# Substitutions in an antibody Fv directed at a GlxA-family regulator

The target is a GlxA-family transcriptional regulator with an amidase domain, from Burkholderiaceae; the sequence used may represent a single domain. The site lies across several helices and adjoining loops, with a mixture of charged, polar and hydrophobic side chains.

Target sequence: MIAIQQYMLDNLAVEHTLASLAERAHMSARNMTRLFSKECGIRPTLFLNNARIDAARRYLESTDLPLRDIARWCGFDGTDGLRRTFQRRLQINPADYRSRFRSADSPDRRQDVVAHAR

Starting Fv: VH: QVQLVQSGSELKKPGASVKVSCKASGYNIEINFIHWVRQAPGQGLEWMGWILAKISKPTYADDFKGRFVFSLDTSVSTAYLQISSLKAEDTAVYYCARSYHIFFITSYWGQGTLVTVSS VL: DIVMTQSPLSLPVTPGEPASISCKSSQSLVSLYTGIAYLAWYLQKPGQSPQLLIYWASIRYSGVPDRFSGSGSGTDFTLKISRVEAEDVGVYYCKQELSQPAFGQGTKLEIK

Computed backbone of the complex, before any changes:
């Protein structure tokens, strides 16, 4: 299960399915999902989605990389995919996120975005 | 196999410069961060900063802005730490480490390079 | 900047006994977006470079024995070793990875 986590983290832009991840883990998709959820506390698909969102926010906070590049590197469906996901999950577009959180103290403490982590 | 191999130890006089290399192999460096970490003799670990390999954009911790310069030569997959105007307090082991591109999880470390600065 | 404070700084242990190391951060390490706590634990064995043990507060890195476990959330985190072995000697560091990384001071684990 840990090796599947590292693989997803190293390959955020790759299309992952439960079937492809299960094949890499040498087990059924059902067993892989059960063991992953037990060890990590979340389902594999949510883990991947959260990792992609967290990667994008760190690039937004820490770099001047264009949104197009961030979307590509993190596995979003273009800039539009990145924008839709940020709006759906975080209730803020990526450009506004960058503007608000690109500071010396870029902590994740803003209360108005907490409810959208899922 | 992912490996980070650093250059050998250096003995320098105050005011000199040193350039430590960190050669990466066994992975695509394109989206990875290379971190630099200092450990003075008998002291703990200090995060110095990182360089994003794809765009060669360095970020420095406040205490390391100035005399410390990170660079990258992607043609040979090698990161560099250059320290100018060396001081005795720069005596330390300098580590490079690779993170996954999003979380600063540093799972691969170089062996360290001892830089000794003495009169 | 997020300050990381470890305790104890020195931890003598008899082989076969448990060990526990505390790490506290000056602010929450939990991402409000993912619910993940960005806290890692590293071991530096004598004469070696650091090695990753635990990330995201509780996830064991590949190849790390299951006698190591991490727990905690918010600002308070704990590394536990259920039965200390001689090879576990070294300095243990926590590291926050929510923002620009910062290490704790280190906890030196020694065999009595």
């Amino acid at each position: 299960m840990i090796a599947i986590q590292q693989y997803m983290l190293d390959n955020l832009a790759v299309e992952h399915t439960l079937a492809s991840l299960a094949e890499r883990a040498h087990m059924s998709a059902r067993n892989m999902t059960r063991l992953f959820s037990k060890e990590c506390g979340i389902r594999p698909t949510l883990f991947l989605n959260n990792a992609r969102i967290d990667a994008a926010r760190r690039y937004l906070e820490s770099t001047d990389l264009p949104l197009r590049d961030i979307a590509r590197w993190c596995g979003f469906d273009g800039t539009d995919g990145l924008r839709r996901t940020f709006q759906r999950r975080l209730q803020i577009n990526p450009a506004d996120y960058r503007s608000r959180f690109r500071s010396a103290d870029s902590p994740d403490r803003r209360q108005d975005v907490v409810a959208h982590a899922r | 196999q992912v490996q980070l191999v650093q250059s050998g130890s250096e003995l320098k006089k105050p005011g000199a410069s040193v350039k430590v290399s960190c050669k990466a192999s066994g992975y695509n460096i394109e989206i990875n961060f290379i971190h630099w970490v200092r450990q003075a003799p008998g002291q703990g670990l200090e995060w110095m900063g990182w360089i994003l390999a794809k765009i060669s954009k360095p970020t420095y911790a406040d205490d390391f802005k100035g005399r410390f310069v990170f660079s990258l030569d992607t043609s040979v997959s090698t990161a560099y730490l250059q320290i100018s105007s060396l001081k005795a307090e720069d005596t330390a082991v300098y580590y490079c480490a690779r993170s996954y591109h999003i979380f600063f999880i540093t799972s691969y470390w170089g062996q360290g390079t001892l830089v000794t600065v003495s009169s | 900047d997020i300050v990381m404070t470890q305790s104890p700084l020195s931890l003598p242990v008899t082989p076969g006994e448990p060990a526990s190391i505390s790490c506290k951060s000056s602010q929450s390490l939990v991402s409000l977006y993912t619910g993940i706590a960005y806290l890692a634990w590293y071991l530096q064995k004598p004469g070696q470079s650091p090695q990753l043990l635990i990330y995201w507060a509780s996830i064991r890195y590949s190849g790390v024995p299951d006698r190591f476990s991490g727990s905690g959330s918010g600002t308070d985190f704990t590394l536990k070793i259920s039965r200390v072995e001689a090879e576990d000697v070294g300095v243990y560091y926590c590291k926050q990875e929510l923002s620009q990384p910062a290490f704790g001071q280190g906890t030196k684990l020694e065999i009595k």

All structures and binding outcomes here are computed, and no affinity measurement supports them. Numbering is sequential along each chain. Each mutant is built on the reference, the best design so far, and its substitutions are carried forward only if it is predicted to bind better.

## Heavy-chain I31->F + L52->F + I55->T + light-chain Y61->F

Heavy-chain I31 grazes target Y59, L52 rests against target Y59 and T63, and I55 brushes target L65. Light-chain Y61 hydrogen-bonds to target Q6. Predicted binding under these substitutions is essentially preserved.

Heavy-chain F31 reaches target W73, F52 adds target L65, and T55 stays marginal. Light-chain F61 touches target Q6 without the hydrogen bond. The added aromatic contacts bring no net benefit in this combination.

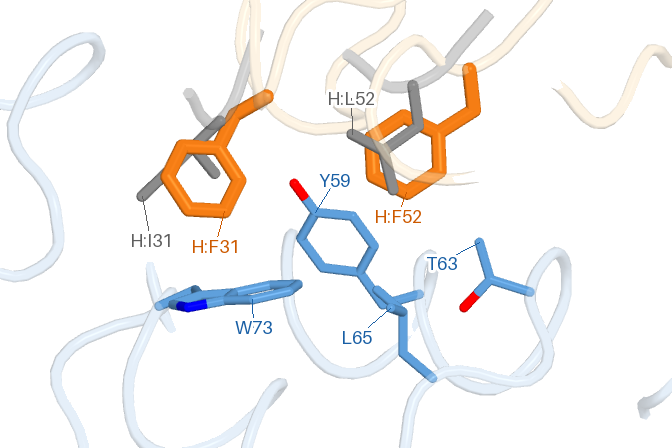
Heavy-chain L52->F and I31->F near target Y59, T63, L65 and W73, with old side chains gray, new ones orange and target residues blue. The close-ups each come from a single predicted structure, whose polar contacts are dashed; the text follows the consensus of the predictions, so the two can differ.

## Heavy-chain K54->D + R98->Y + light-chain Y33->K + L98->M

Heavy-chain K54 lies against target W73, near the like-charged R72, and heavy-chain R98 forms a salt bridge with target D10. Light-chain Y33 contacts target L90 and Y97, while L98 touches target D108 and makes a backbone hydrogen bond to target R58. This set greatly weakens predicted affinity.

The mutant cannot be placed reliably on the target. Removing an aromatic contact and a salt bridge together may be too costly, but no single cause can be assigned.

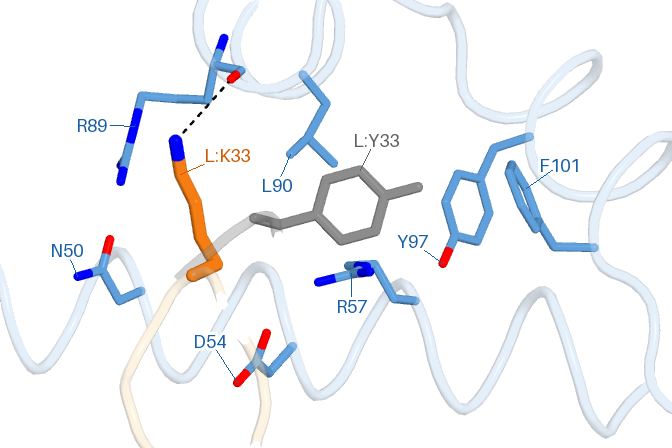
Light-chain Y33->K with target N50, D54, R57, R89, L90, Y97 and F101.

## Heavy-chain I55->L + T59->A

Heavy-chain I55 only brushes target L65, and T59 has no persistent contact. The computed verdict is neutral.

Heavy-chain L55 settles against target T63 and L65, while A59 remains uninvolved. Losses elsewhere, including the salt bridge from heavy-chain R98 to target D10, may offset the gain.

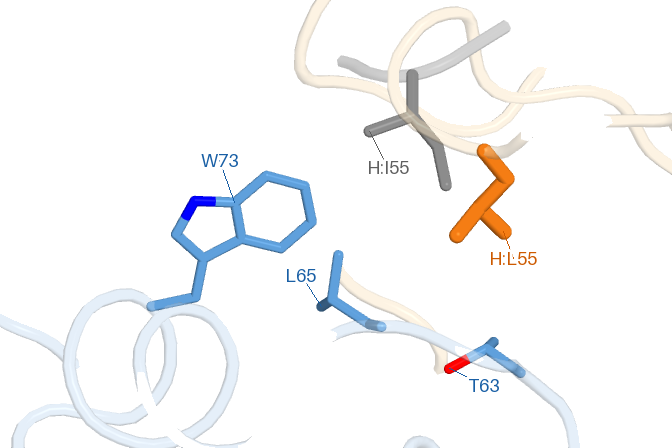
Heavy-chain I55->L with target T63, L65 and W73.

## Light-chain Y61->F + E97->D

Light-chain Y61 hydrogen-bonds to target Q6, and E97 makes a backbone hydrogen bond to target R58. This variant is predicted to bind much like the reference.

Light-chain F61 still touches target Q6, and D97 keeps the bond to target R58, as is plausible for a backbone interaction.

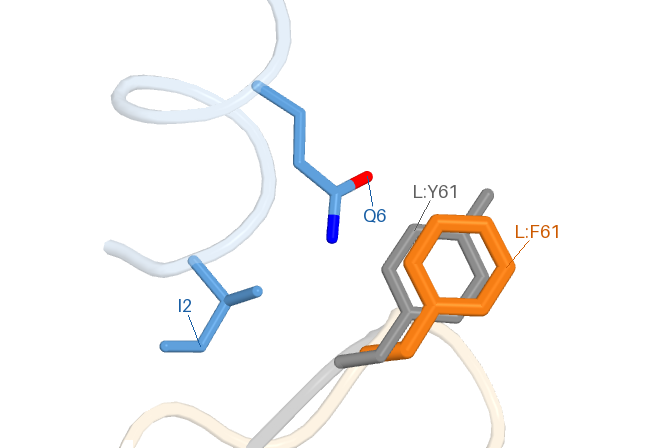
Light-chain Y61->F with target I2 and Q6.

## Light-chain Y61->F + Q100->R

Light-chain Y61 bonds to target Q6, whereas Q100 makes no lasting contact. Modelled binding is again about the same.

The ring of light-chain F61 stays against target Q6, and R100 finds no partner. Three neutral mutants containing Y61->F suggest that this hydroxyl is dispensable.

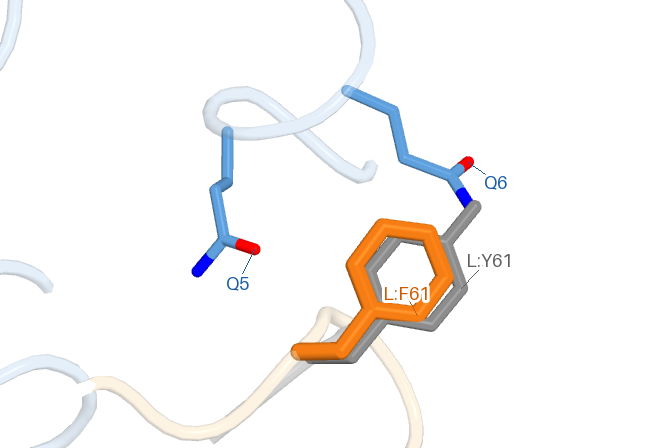
Light-chain Y61->F with target Q5 and Q6, the old binder superimposed on the new pose.

## Heavy-chain I55->V + light-chain Q27->W

Heavy-chain I55 and light-chain Q27 skim target L65 and R109, respectively. The pair leaves predicted affinity roughly as it is.

Heavy-chain V55 meets target T63, but heavy-chain F33 loses target Y59. Light-chain W27 does not engage the target, so its large ring probably contributes little.

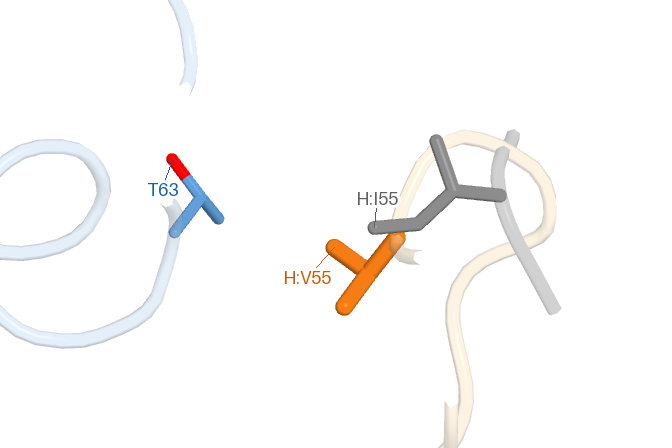
Heavy-chain I55->V with target T63, the old binder superimposed on the new pose.

## Light-chain R60->S + L98->V

Light-chain R60 has no stable contact; L98 touches target D108 and makes the backbone bond to target R58. The predicted effect is neutral.

Light-chain S60 grazes target I2, and V98 keeps the bond but loses target D108. The pose shifts, and light-chain gains, including a hydrogen bond from Y55 to target Q6, may balance heavy-chain losses at target L9, D10 and D54.

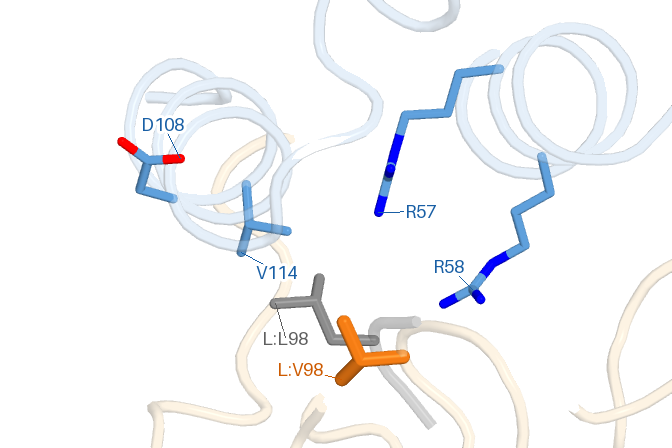
Light-chain L98->V with target R57, R58, D108 and V114.

## Light-chain L32->V + Y38->F

Light-chain L32 lightly touches target D108, and Y38 lies against target D54 and hydrogen-bonds to it. This variant is a stronger predicted binder and becomes the reference.

The pose shifts, bringing light-chain V32 against target V114 and F38 against target R58. Light-chain S31 now bonds to target D54, and Y33 gains a backbone bond to target N50, although the salt bridge from heavy-chain R98 to target D10 is lost. Removing the hydroxyl may permit a better fit in which serine satisfies the aspartate, but neither substitution is tested alone.

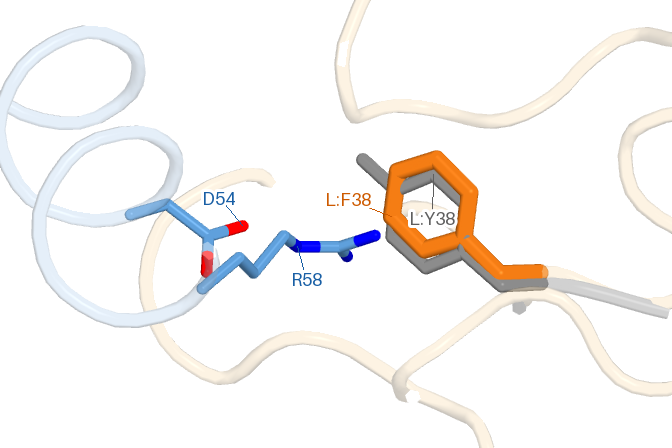
Light-chain Y38->F with target D54 and R58, the old binder superimposed on the new pose.

## Heavy-chain I31->Y + light-chain F38->Y + L98->Y + S99->E

Heavy-chain I31 now rests on target W73. Light-chain F38 contacts target R58, L98 makes a backbone bond to it, and S99 is unengaged. Predicted binding is impaired.

Heavy-chain Y31 keeps target W73, and light-chain Y38 recovers the bond to target D54. However, the pose moves: light-chain Y98 only grazes target R58, E99 skims target R110, and Y33 loses target R57. The restored hydrogen bond apparently cannot compensate.

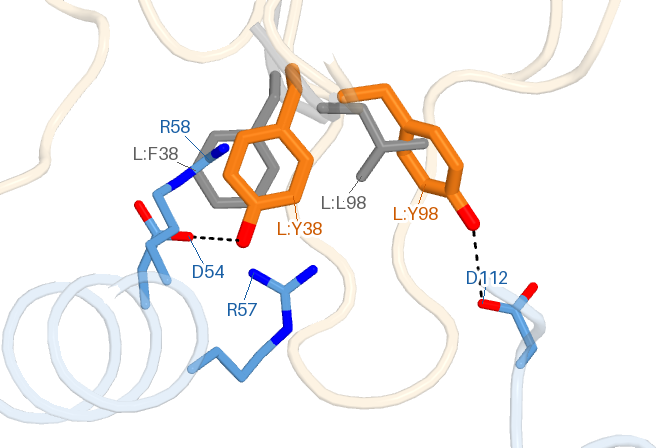
Light-chain F38->Y and L98->Y with target D54, R57, R58 and D112, the old binder superimposed on the new pose.

## Heavy-chain I31->L + Y100->D

Heavy-chain I31 contacts target W73, and Y100 makes glancing contact with target D10. The pair weakens computed affinity.

Heavy-chain L31 retains target W73, D100 has no lasting contact, and I102 loses target R58. A carboxylate near target D10 may be unfavorable, although the contacts do not establish repulsion.

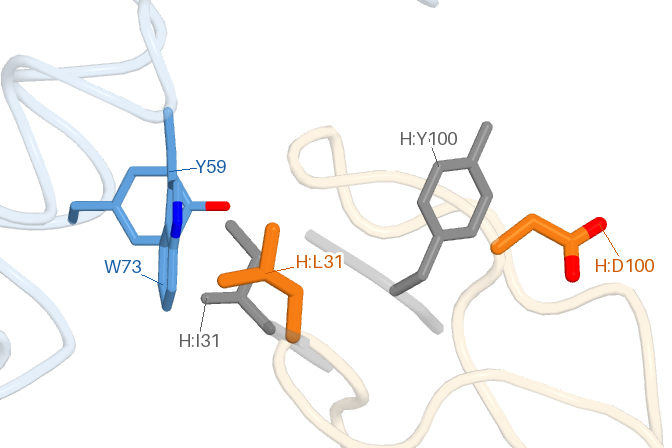
Heavy-chain I31->L and Y100->D with target Y59 and W73, the old binder superimposed on the new pose.

## Heavy-chain K57->Y + I102->F + light-chain Y33->M + E97->S

Heavy-chain K57 touches target D64, and I102 touches target A55, R58 and Y59. Light-chain Y33 spans target N50, I53, D54, R57 and L90, and E97 makes a backbone bond to target R58. The modelled verdict is unfavorable.

Heavy-chain Y57 gains a hydrogen bond to target R102, but F102 loses target R58, which light-chain S97 only brushes. Light-chain M33 reaches target V114 while giving up D54, R57 and L90. Poorer coverage of this helix may explain the decline.

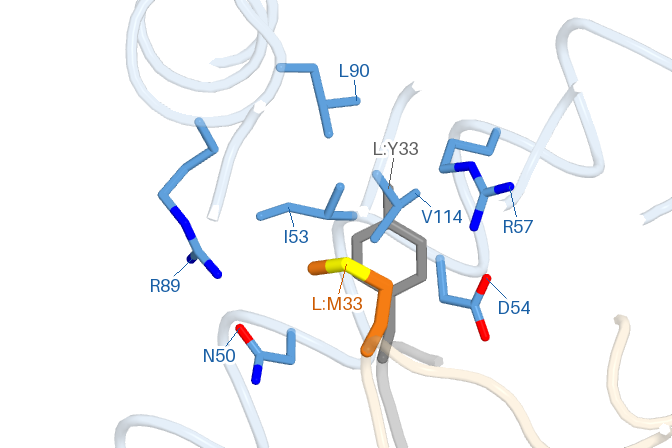
Light-chain Y33->M with target N50, I53, D54, R57, R89, L90 and V114.

## Heavy-chain F103->I + light-chain L98->Y

Heavy-chain F103 bridges target L9, A55 and R58, and light-chain L98 makes the backbone bond to target R58. This variant is predicted to bind more weakly than the reference.

Light-chain Y98 keeps that bond, but heavy-chain I103 retains only target A55. The pose shifts and light-chain Y33 loses target N50, though the salt bridge to target D10 returns. Isoleucine may be too small to span the helices as the ring does.

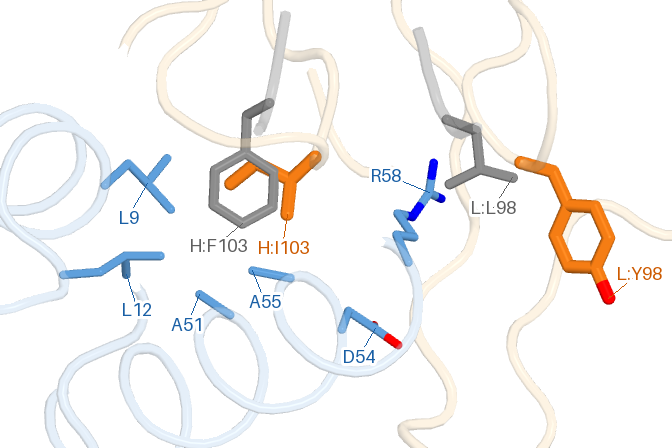
Heavy-chain F103->I and light-chain L98->Y with target L9, L12, A51, D54, A55 and R58.

## Heavy-chain I31->K + light-chain L98->Y

Heavy-chain I31 lies against target W73, and light-chain L98 makes its backbone bond to target R58. Predicted binding is improved, and both substitutions enter the reference.

Heavy-chain K31 and light-chain Y98 preserve these contacts, while heavy-chain E30, K54 and I55 gain target W73, L65 and D64, respectively. Lysine can pair favorably with an indole ring, which might distinguish it from the other residues tried here. Since L98->Y also appears in two mutants with weaker predicted binding, its own contribution is unclear.

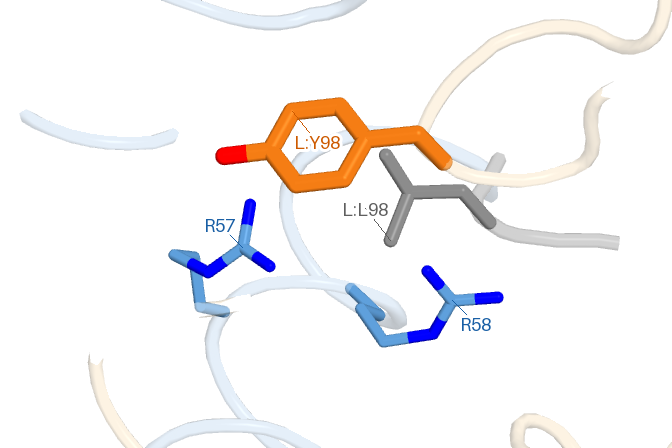
Light-chain L98->Y with target R57 and R58.

## Heavy-chain L52->F + H101->G + I102->V + light-chain S99->K

Heavy-chain L52 contacts target T63, L65 and W73. Heavy-chain H101 bonds to the backbone of target L9 and touches D10, while I102 covers target A55, R58 and Y59. Light-chain S99 is unengaged. The set improves predicted affinity and is carried forward.

Heavy-chain F52 adds target Y59, and V102 keeps its predecessor's contacts, including a backbone bond to target R58. Heavy-chain G101 only skims target Y59, but Y100 now bonds to target D10. Light-chain K99 forms a salt bridge with target E61, despite the nearby R57. Broader packing and the new charge pair may both help, although L52->F was earlier part of a neutral mutant.

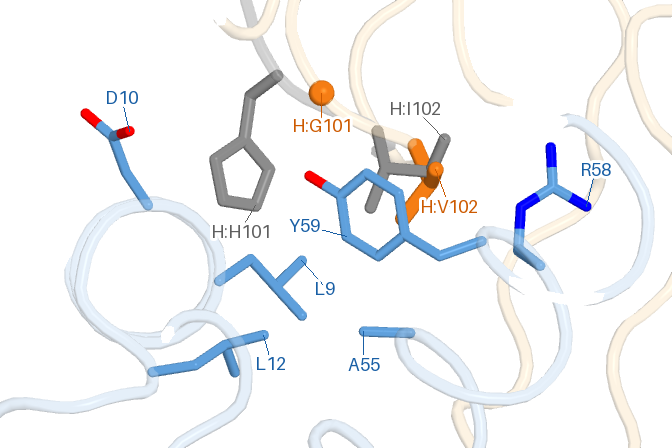
Heavy-chain I102->V and H101->G with target L9, D10, L12, A55, R58 and Y59.

## Heavy-chain I55->Y + light-chain S31->G + Y55->F + Y98->K

Heavy-chain I55 contacts target D64 and L65. Light-chain S31 and Y55 hydrogen-bond to target D54 and Q6, respectively, and Y98 makes the backbone bond to target R58. The computed verdict is strongly unfavorable.

Heavy-chain Y55 reaches target P66 and bonds to D69, and light-chain K98 keeps the backbone bond. However, light-chain G31 and F55 lack the hydroxyls for their former bonds, and heavy-chain Y100 loses its bond to target D10. These combined polar losses plausibly outweigh the gain.

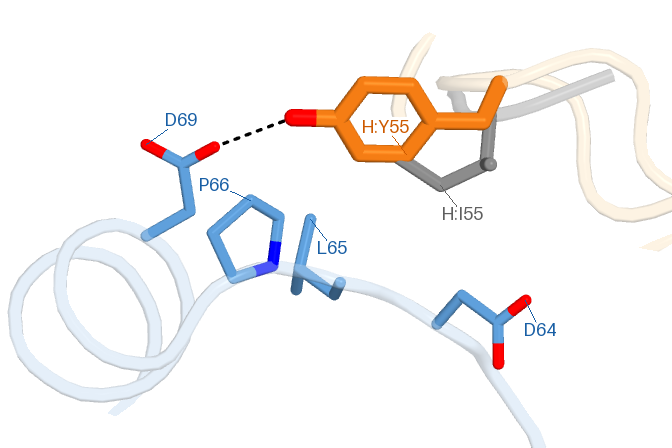
Heavy-chain I55->Y with target D64, L65, P66 and D69.

## Heavy-chain I55->T + Y100->P + light-chain F38->E + Q100->Y

Heavy-chain I55 touches target D64 and L65, and Y100 bonds to target D10. Light-chain F38 rests against target R58, and Q100 grazes target S103. This variant is a far weaker predicted binder.

Heavy-chain T55 and light-chain Y100 make no stable contact, and heavy-chain P100 touches target L9 instead of D10. Light-chain E38 forms salt bridges with target R57 and R58 but approaches the like-charged D54. The pose shifts, and heavy-chain E30, F33 and W50 lose target W73, T63 and S62, respectively. The charge pairs seem unable to offset the lost packing.

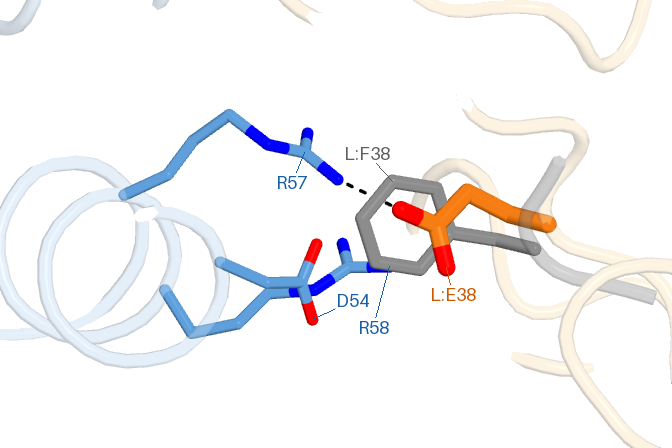
Light-chain F38->E with target D54, R57 and R58, the old binder superimposed on the new pose.

## The resulting design

The best design carries heavy-chain I31->K + L52->F + H101->G + I102->V and light-chain L32->V + Y38->F + L98->Y + S99->K. It is predicted to bind far better than the starting Fv, with a confidently modelled interface.

Final Fv: VH: QVQLVQSGSELKKPGASVKVSCKASGYNIEKNFIHWVRQAPGQGLEWMGWIFAKISKPTYADDFKGRFVFSLDTSVSTAYLQISSLKAEDTAVYYCARSYGVFFITSYWGQGTLVTVSS VL: DIVMTQSPLSLPVTPGEPASISCKSSQSLVSVYTGIAFLAWYLQKPGQSPQLLIYWASIRYSGVPDRFSGSGSGTDFTLKISRVEAEDVGVYYCKQEYKQPAFGQGTKLEIK

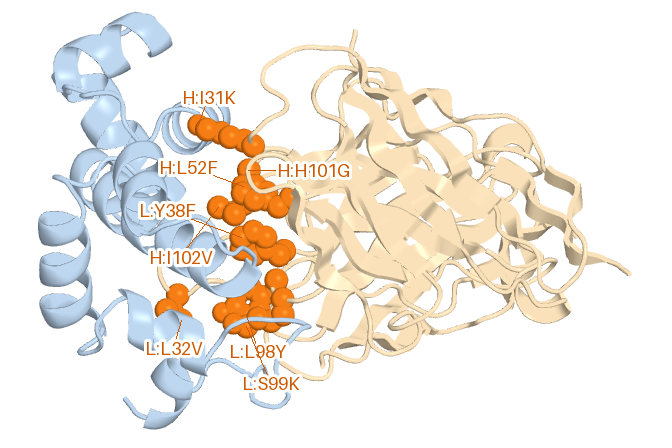
The final complex, with the target pale blue, the binder pale orange and side chains that differ from the start as orange spheres.

## What the predictions favor

Because every mutant combines substitutions, these preferences are inferences. Along the target helix from N50 to Y59, the predictions favor aromatic rings at light-chain 33 and 38 and heavy-chain 103, with a branched aliphatic residue at heavy-chain 102. Target R58 is held by backbone hydrogen bonds involving heavy-chain 102 and light-chain 97 and 98.

The patch formed by target Y59, T63, L65 and W73 suits hydrophobic cover from heavy-chain F52 and I55, with heavy-chain K31 against the tryptophan. Target D54, Q6 and D10 suit uncharged hydrogen-bonding partners, supplied by light-chain S31, light-chain Y55 and heavy-chain Y100, respectively. Lysines at light-chain 99 and heavy-chain 57 pair with target E61 and D64.

The predictions disfavor mutants that remove the ring at light-chain 33 or heavy-chain 103, strip several bonding hydroxyls at once, or introduce acids at light-chain 38 or heavy-chain 100, near target aspartates. A new salt bridge or hydrogen bond offers no assurance of better predicted binding when the surrounding contacts are lost.